The surface that the binder covers on this N-acetyltransferase from Haloglomus combines an exposed helix, the loop after it, neighbouring strands and a stretch near the C-terminus. Charged side chains lie among its nonpolar patches. All structures and effects described here are computed, with each design judged at its predicted interface, and none has been measured.

Target sequence: MPGPVFLETERLELRTVEEEDADLVQEGRMNPEIRRYITSFRAPRSHAAVAEEVPADDGVHLFVVPRAGEHGGRSVGRAALDHVDETDGWANISFWLFPEAQGSGYATEAAAHLVAFGFRERGLRRITANAVAPNEGSIAVLGRLGFTHEGTQREKTMVDGEYVDLELYGLLRREWPGVDAVLDID

Starting minibinder, 64 residues: GKRAYEVRFSELKDMYAFAGALRAVLDELADEYPAFVFQDVEKDEDGNSVFVARWTVERLDEDR

This is the structural model for those sequences.
Amino acid sequence: MPGPVFLETERLELRTVEEEDADLVQEGRMNPEIRRYITSFRAPRSHAAVAEEVPADDGVHLFVVPRAGEHGGRSVGRAALDHVDETDGWANISFWLFPEAQGSGYATEAAAHLVAFGFRERGLRRITANAVAPNEGSIAVLGRLGFTHEGTQREKTMVDGEYVDLELYGLLRREWPGVDAVLDID
Amino acid sequence: GKRAYEVRFSELKDMYAFAGALRAVLDELADEYPAFVFQDVEKDEDGNSVFVARWTVERLDEDR
Repeated sequence: MPGPVFLETERLELRTVEEEDADLVQEGRMNPEIRRYITSFRAPRSHAAVAEEVPADDGVHLFVVPRAGEHGGRSVGRAALDHVDETDGWANISFWLFPEAQGSGYATEAAAHLVAFGFRERGLRRITANAVAPNEGSIAVLGRLGFTHEGTQREKTMVDGEYVDLELYGLLRREWPGVDAVLDID
Repeated sequence: GKRAYEVRFSELKDMYAFAGALRAVLDELADEYPAFVFQDVEKDEDGNSVFVARWTVERLDEDR
């Protein structure tokens, strides 16, 4: 059961991750379709180990909760700013959705508002992201958000028995046109 | 006013090369023509990935 609303979007509530939400966190980590592209999820973790990390003690970690529709009122995934460097003003963004909630623009909407929060309220000047090359869903989200491709780490990780590239991205605050511009691109 | 453009690619690496070159050019012109470069991934009729570079350019004077 996600915590209080921290950010609101047109269709979503971005809610805090509470101590009692360890099962939701574990469900995401255990999902084969999600961990396929998130190599840090491939090490099995006990429920107790996951529970010790919830709530996270640095960064911003939010559940993605649609207000209405098929998934209304339920967490369909997470979005986060992590690896926060307060001295140099940057953080990494990451996100995932359960497969049944993909394809409705929720990740783009959630990530756009989290980017805006990072720039406006956390004083960040730069946000980074990465995606393995076969993860076309994440590549599309990052592209719609206006992230710049900054490089490729060749054959960095394994997906489905093949070594694949890891694509690296950055977004500067001075380049950011705001949520309305980004989400209105269609 | 704002104008929007796109170019489509069959390969991700070609989209990135184009978008990088485009962003470098638009950055030199940004004082007069603010621009936003973004990308997408779509599927064609056969289910193959199509990589799309998009950008908008705004004329600040709006007197056209």

The binder's second strand runs along the target helix, where binder Gln39 makes backbone-to-backbone hydrogen bonds with target Gly143 and Arg144. Binder Asp40 forms a salt bridge with that arginine, while binder Lys43 and Ser49 engage target Glu136. From the binder's helix, Leu12, Tyr16 and Arg23 reach target Ile139, Tyr169 and Thr148, respectively. Each variant carries substitutions in the best binder so far, called the parent sequence.

Changing Tyr16 to Trp, Val37 to Thr, Lys43 to Met and Phe51 to Gln is predicted to impair binding severely. In the parent, Tyr16 hydrogen-bonds to target Tyr169 and Lys43 pairs with target Glu136. Tryptophan needs more room and methionine has no charge, so either could contribute, but the variant cannot be placed reliably on the target and no single cause can be identified. The parent sequence stays.

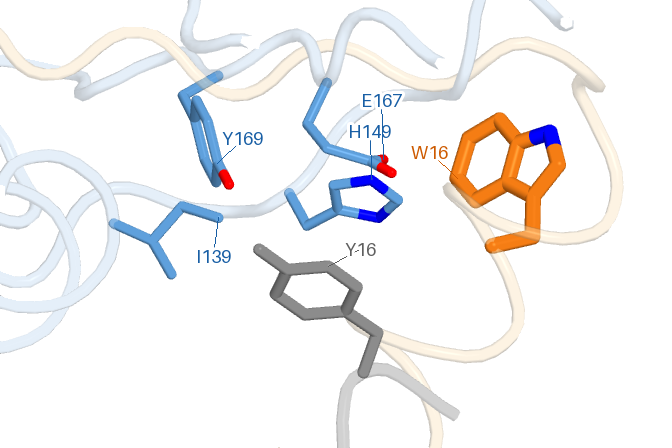
Tyr16 to Trp, laid onto the parent's pose, with the old side chain gray, the new one orange, and target Ile139, His149, Glu167 and Tyr169 blue. In every panel, a dashed line is a polar contact in that particular model; some don't hold up in repeat predictions, and the text doesn't count them.

Gln39 to Met with Arg54 to Tyr is expected to enhance affinity. Met39 keeps the backbone bonds and still rests against target Gly143. Arg54 has no lasting contact, whereas Tyr54 lies against target Ile185, a nonpolar partner that suits an aromatic ring. Binder Phe38 also gains contacts as Phe36 loses some. The credit cannot be divided, and both substitutions enter the parent sequence.

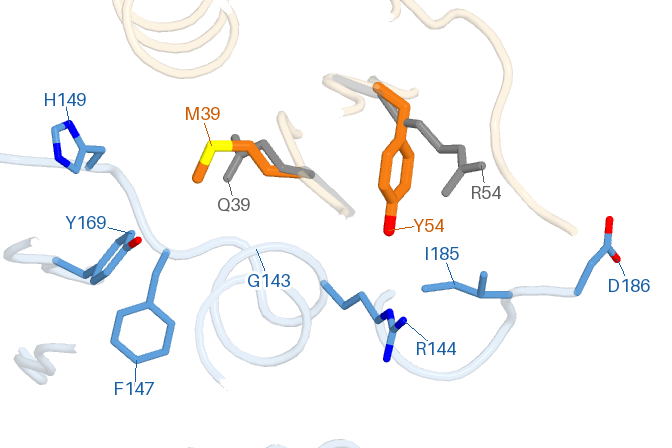
Gln39 to Met and Arg54 to Tyr, with target residues including Gly143, Arg144 and Ile185.

Leu12 to Met together with Val37 to Ala is predicted to be harmless, without benefit. Methionine covers target Ile139 as leucine does, and position 37 only grazes target Gly146 with either side chain. Neither substitution is kept.

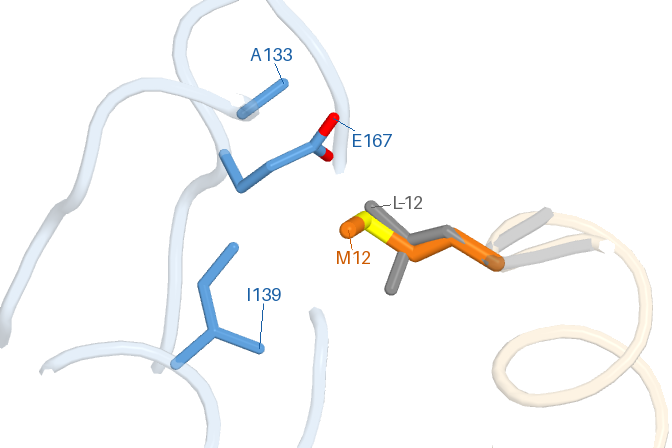
Leu12 to Met beside target Ala133, Ile139 and Glu167.

With Gly1 to Ala and Arg23 to Ala, the binder is about as likely to bind as before, by the model. Ala1 gains backbone hydrogen bonds to target Ala181, Val182 and Asp184, while Ala23 gives up arginine's now marginal contact with target Thr148 and Glu175. Bonds from a flexible chain end may be worth little. The parent is unchanged.

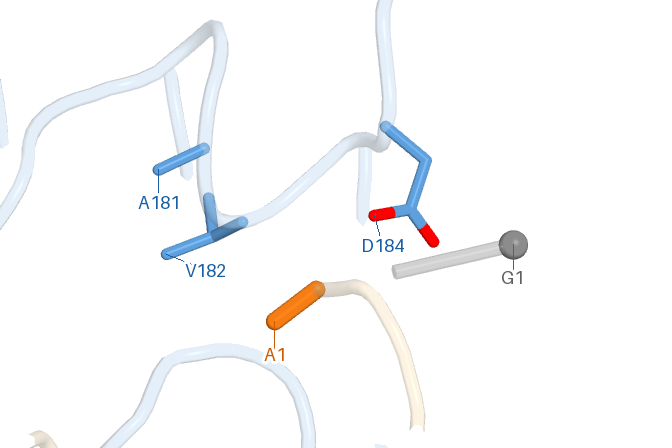
Gly1 to Ala near target Ala181, Val182 and Asp184, with the old binder laid onto the new pose.

The combination of Arg23 to Lys, Phe36 to His, Glu58 to Arg and Glu62 to Asp is predicted to be helpful. Lys23 lies against target Thr148 and forms a salt bridge with target Glu175. His36 preserves ring contact with target Pro177 and adds a hydrogen bond to the backbone of Glu175, which a phenylalanine side chain cannot make. Positions 58 and 62 have no stable target contact, so the gain plausibly comes from the first two substitutions. All four are carried forward.

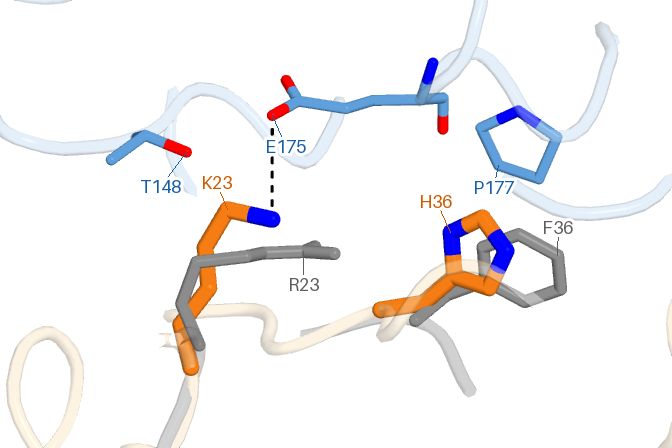
Arg23 to Lys and Phe36 to His with target Thr148, Glu175 and Pro177.

Asp40 to Ile plus Phe51 to Leu makes the design far less likely to bind, by the model. No dependable pose emerges. Isoleucine cannot replace the salt bridge to target Arg144, and leucine removes the ring that sits against target Glu136, so either loss may matter. Both substitutions are dropped.

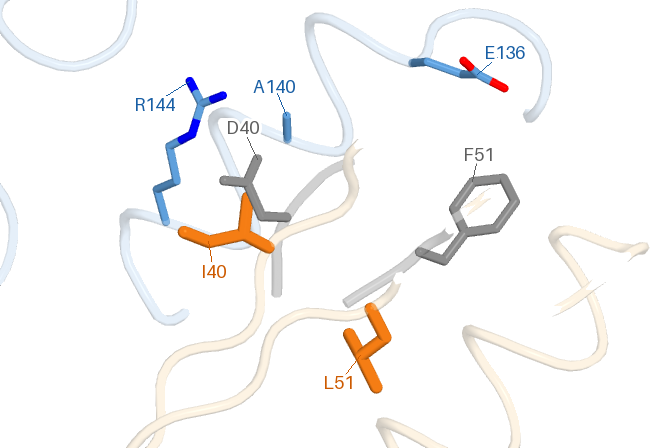
Asp40 to Ile and Phe51 to Leu, laid onto the parent's pose, near target Glu136, Ala140 and Arg144.

Together, Tyr16 to His, Phe38 to Gln, Asp40 to Pro and Arg58 to Ala are expected to reduce affinity sharply. His16 keeps tyrosine's partners and Gln38 finds backbone hydrogen bonds, but the binder shifts. Target Arg144 loses both its salt bridge to position 40 and its backbone bond to binder Met39, perhaps because proline distorts the strand. The variant is discarded.

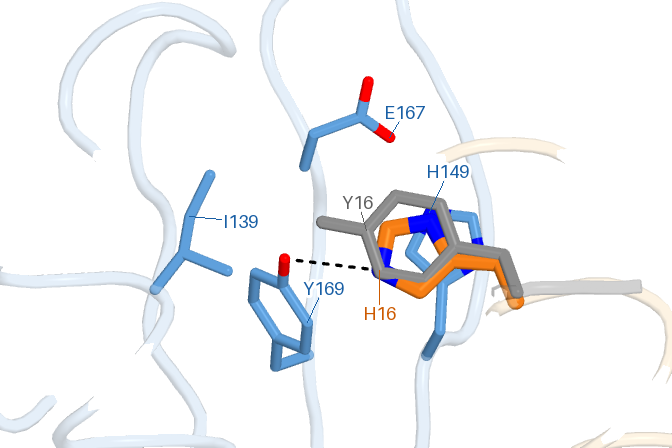
Tyr16 to His among target Ile139, His149, Glu167 and Tyr169.

Tyr16 to Phe with Met39 to Gly leaves predicted binding about where it is. Phe16 loses the hydrogen bond to target Tyr169 but still nestles against it and target His149 and Glu167, suggesting that the ring matters more than the hydroxyl. Gly39 loses packing against target Gly143 yet retains the backbone bonds, and binder Phe38 and Tyr54 pick up contact with target Ile185, which may compensate. The parent sequence stands.

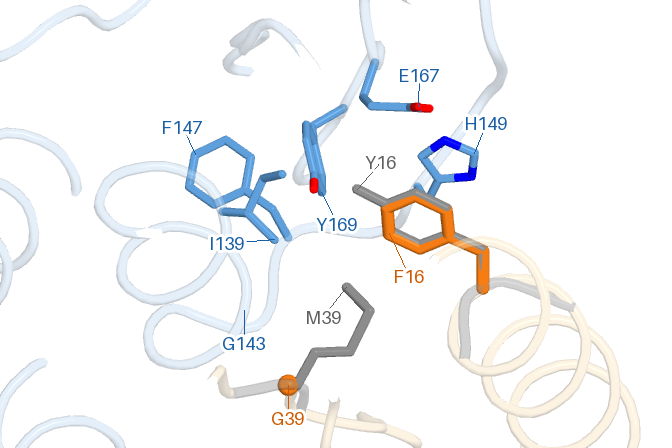
Tyr16 to Phe and Met39 to Gly, with target residues including Gly143, His149 and Tyr169.

Lys23 to Ala combined with Met39 to Pro is predicted to be very harmful. The complex has no trustworthy pose. Alanine removes the salt bridge to target Glu175, although an earlier variant tolerates it here. Proline is the likelier cause, since it lacks the amide hydrogen that position 39 probably needs for pairing with the target backbone. Neither is retained.

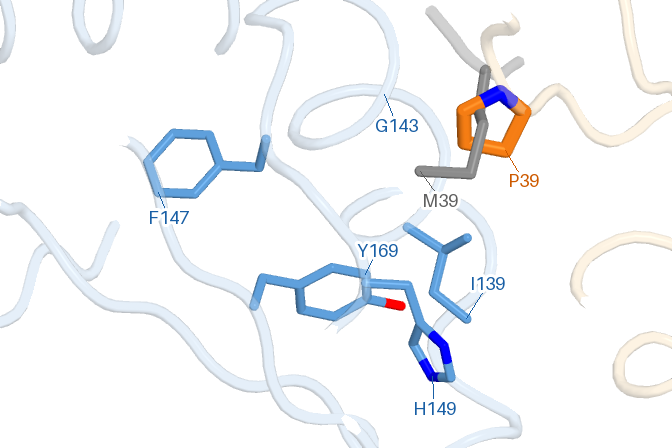
Met39 to Pro, with target residues including Gly143 and Phe147.

For Tyr16 to Phe with Lys23 to Ile, little change in affinity is expected. Phenylalanine again preserves the ring contacts. Ile23 only brushes target Thr148 and loses the salt bridge, but binder Asp27 also no longer sits close to the like-charged target Glu175, which may offset the loss. The parent is kept.

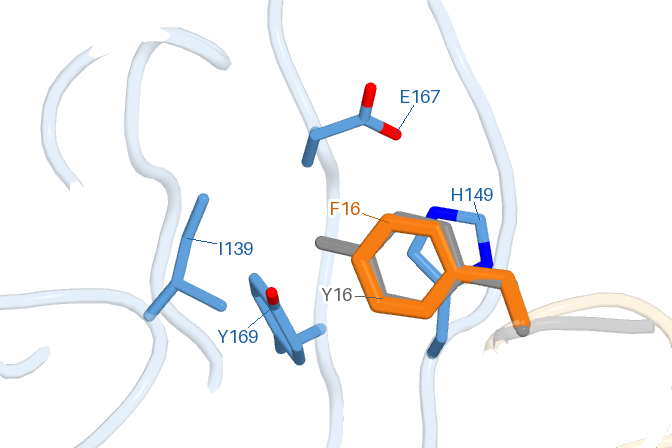
Tyr16 to Phe beside target Ile139, His149, Glu167 and Tyr169.

Substituting Leu12 to Ile and Phe51 to Arg is predicted to impair binding greatly. Ile12 contacts target Ile139 and Ala140, and Arg51 trades packing for a salt bridge with target Glu136. However, the pose moves, and binder Tyr16 loses its contact with target Glu167 and its hydrogen bond to target Tyr169. A new charge pair apparently cannot make up for the rearrangement, and the variant is set aside.

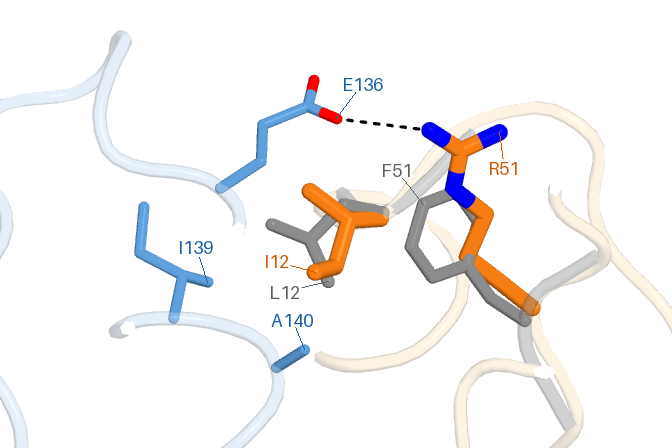
Leu12 to Ile and Phe51 to Arg near target Glu136, Ile139 and Ala140, with the old binder laid onto the new pose.

Lys2 to Glu with Ser49 to Thr is expected to reduce affinity. Position 2 exchanges a hydrogen bond to the backbone of target Val182 for one to target Ile185, and its new negative charge may be unwelcome near target Asp184 and Asp186. Thr49 keeps the bond to target Glu136 and presses against it, while binder Phe51 loses its contact there. Either change could be responsible, and neither is kept.

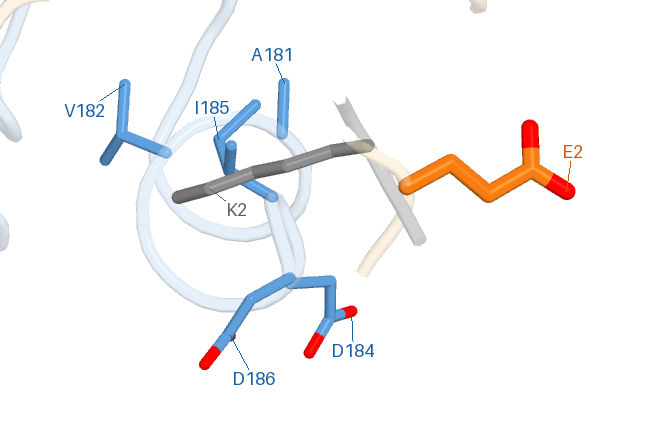
Lys2 to Glu, with target residues including Val182, Asp184, Ile185 and Asp186.

A variant with Asp40 to Gln and Leu60 to Ile is much less likely to bind, by the model. Gln40 still hydrogen-bonds to target Arg144, but a neutral amide cannot form a salt bridge. That suggests the charge matters, although position 60 also loses contact with target Pro177, and binder Tyr16 with target Glu167. The parent sequence remains.

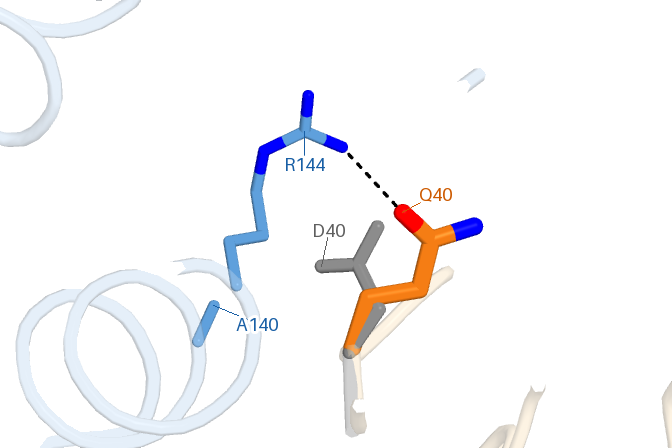
Asp40 to Gln beside target Ala140 and Arg144.

Lys2 to Arg and Leu12 to Met are predicted to be neutral as a pair. Arg2 loses the hydrogen bond to target Val182 and merely skims the nearby aspartates, so that bond seems dispensable. Met12 again covers target Ile139. Neither is adopted.

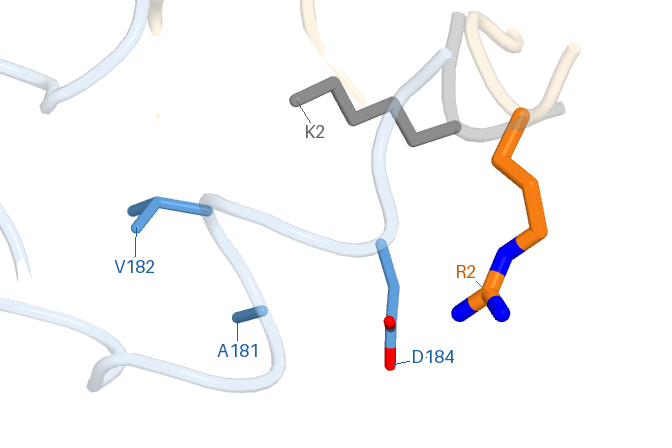
Lys2 to Arg near target Ala181, Val182 and Asp184.

Pro34 to Glu with Phe51 to Tyr is predicted to improve binding. Where Phe51 leans on target Glu136, Tyr51 hydrogen-bonds to it, adding a donor while keeping an aromatic ring. Glu34 has no persistent target contact, so tyrosine is the more evident explanation, though removing proline from a strand could also help. Both join the parent sequence.

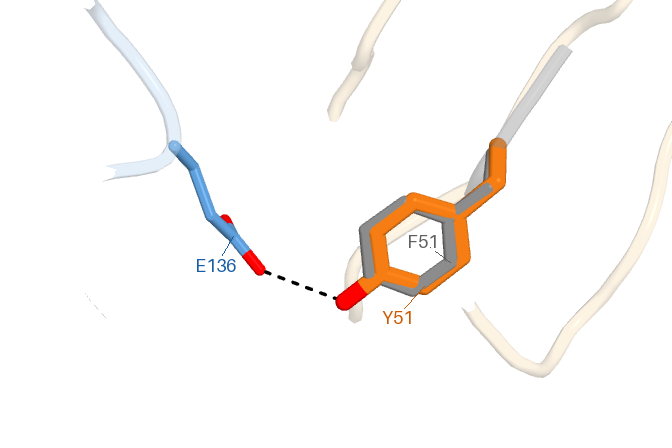
Phe51 to Tyr beside target Glu136.

Returning Lys23 to Arg and Met39 to Gln, their starting identities, is predicted to be harmful. Arg23 hydrogen-bonds to target Thr148 but lacks the salt bridge to target Glu175, while Gln39 makes the same contacts as methionine. Since the Ile23 variant loses that bridge without penalty, the contacts do not fully explain this result. Lys23 and Met39 stay.

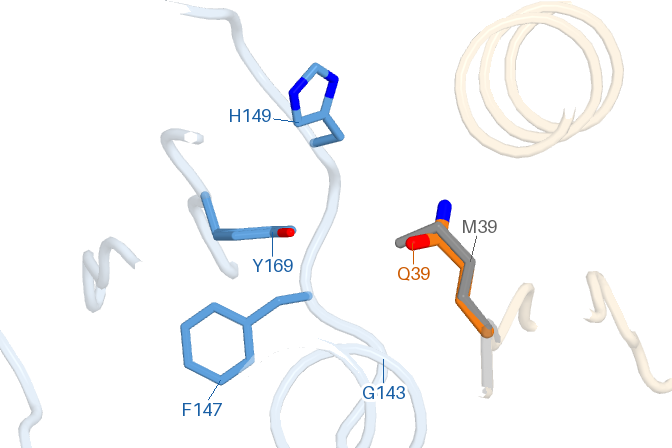
Met39 to Gln with target Gly143, Phe147, His149 and Tyr169.

Lys2 to Arg alongside Leu12 to Arg is expected to leave affinity much the same. Position 2 remains peripheral. Arg12 leaves target Ile139 to contact target Ala133 and form a salt bridge with target Glu167, seemingly an even trade. The parent sequence is retained.

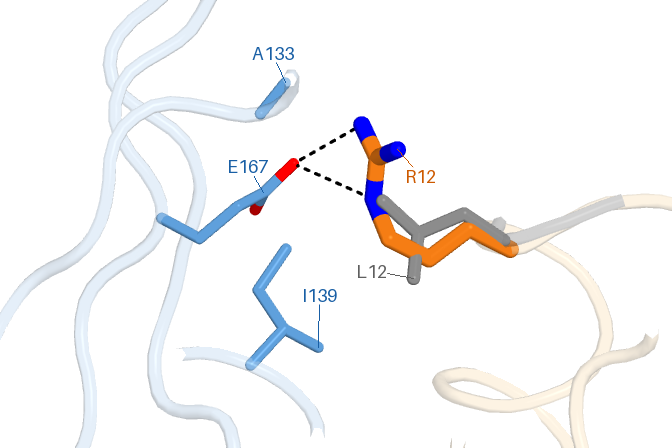
Leu12 to Arg among target Ala133, Ile139 and Glu167.

The best design overall carries Lys23, Glu34, His36, Met39, Tyr51, Tyr54, Arg58 and Asp62. By the model it is far more likely to bind than the starting design, and its interface is predicted with confidence.

Final sequence: GKRAYEVRFSELKDMYAFAGALKAVLDELADEYEAHVFMDVEKDEDGNSVYVAYWTVRRLDDDR

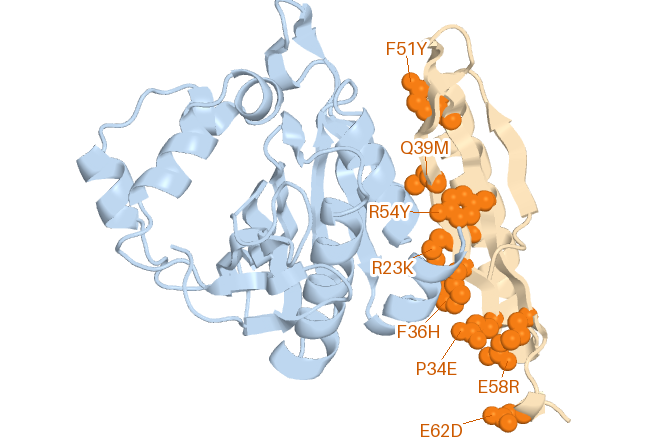
The whole final complex, with the target pale blue, the binder pale orange and side chains that differ from the start as orange spheres.

The predictions favor a binder strand that pairs through position 39 with the backbone of target Gly143 and Arg144, flanked by nonpolar Phe38 and Val41, with Asp40 facing the arginine. They favor binder Lys43, Ser49 and Tyr51 as polar partners around target Glu136, and tyrosine or phenylalanine at binder position 16 against target His149 and Tyr169. Binder Lys23 and His36 near target Glu175, and Met39 with Tyr54, belong to favorable combinations, though none is tested alone. Binder positions 12 and 23 accept varied side chains.

The changes to avoid in the binder, each inferred from variants with several substitutions, are proline at 39 or 40, loss of the negative charge at 40, loss of the aromatic ring at 51 and, less certainly, an acidic residue at 2.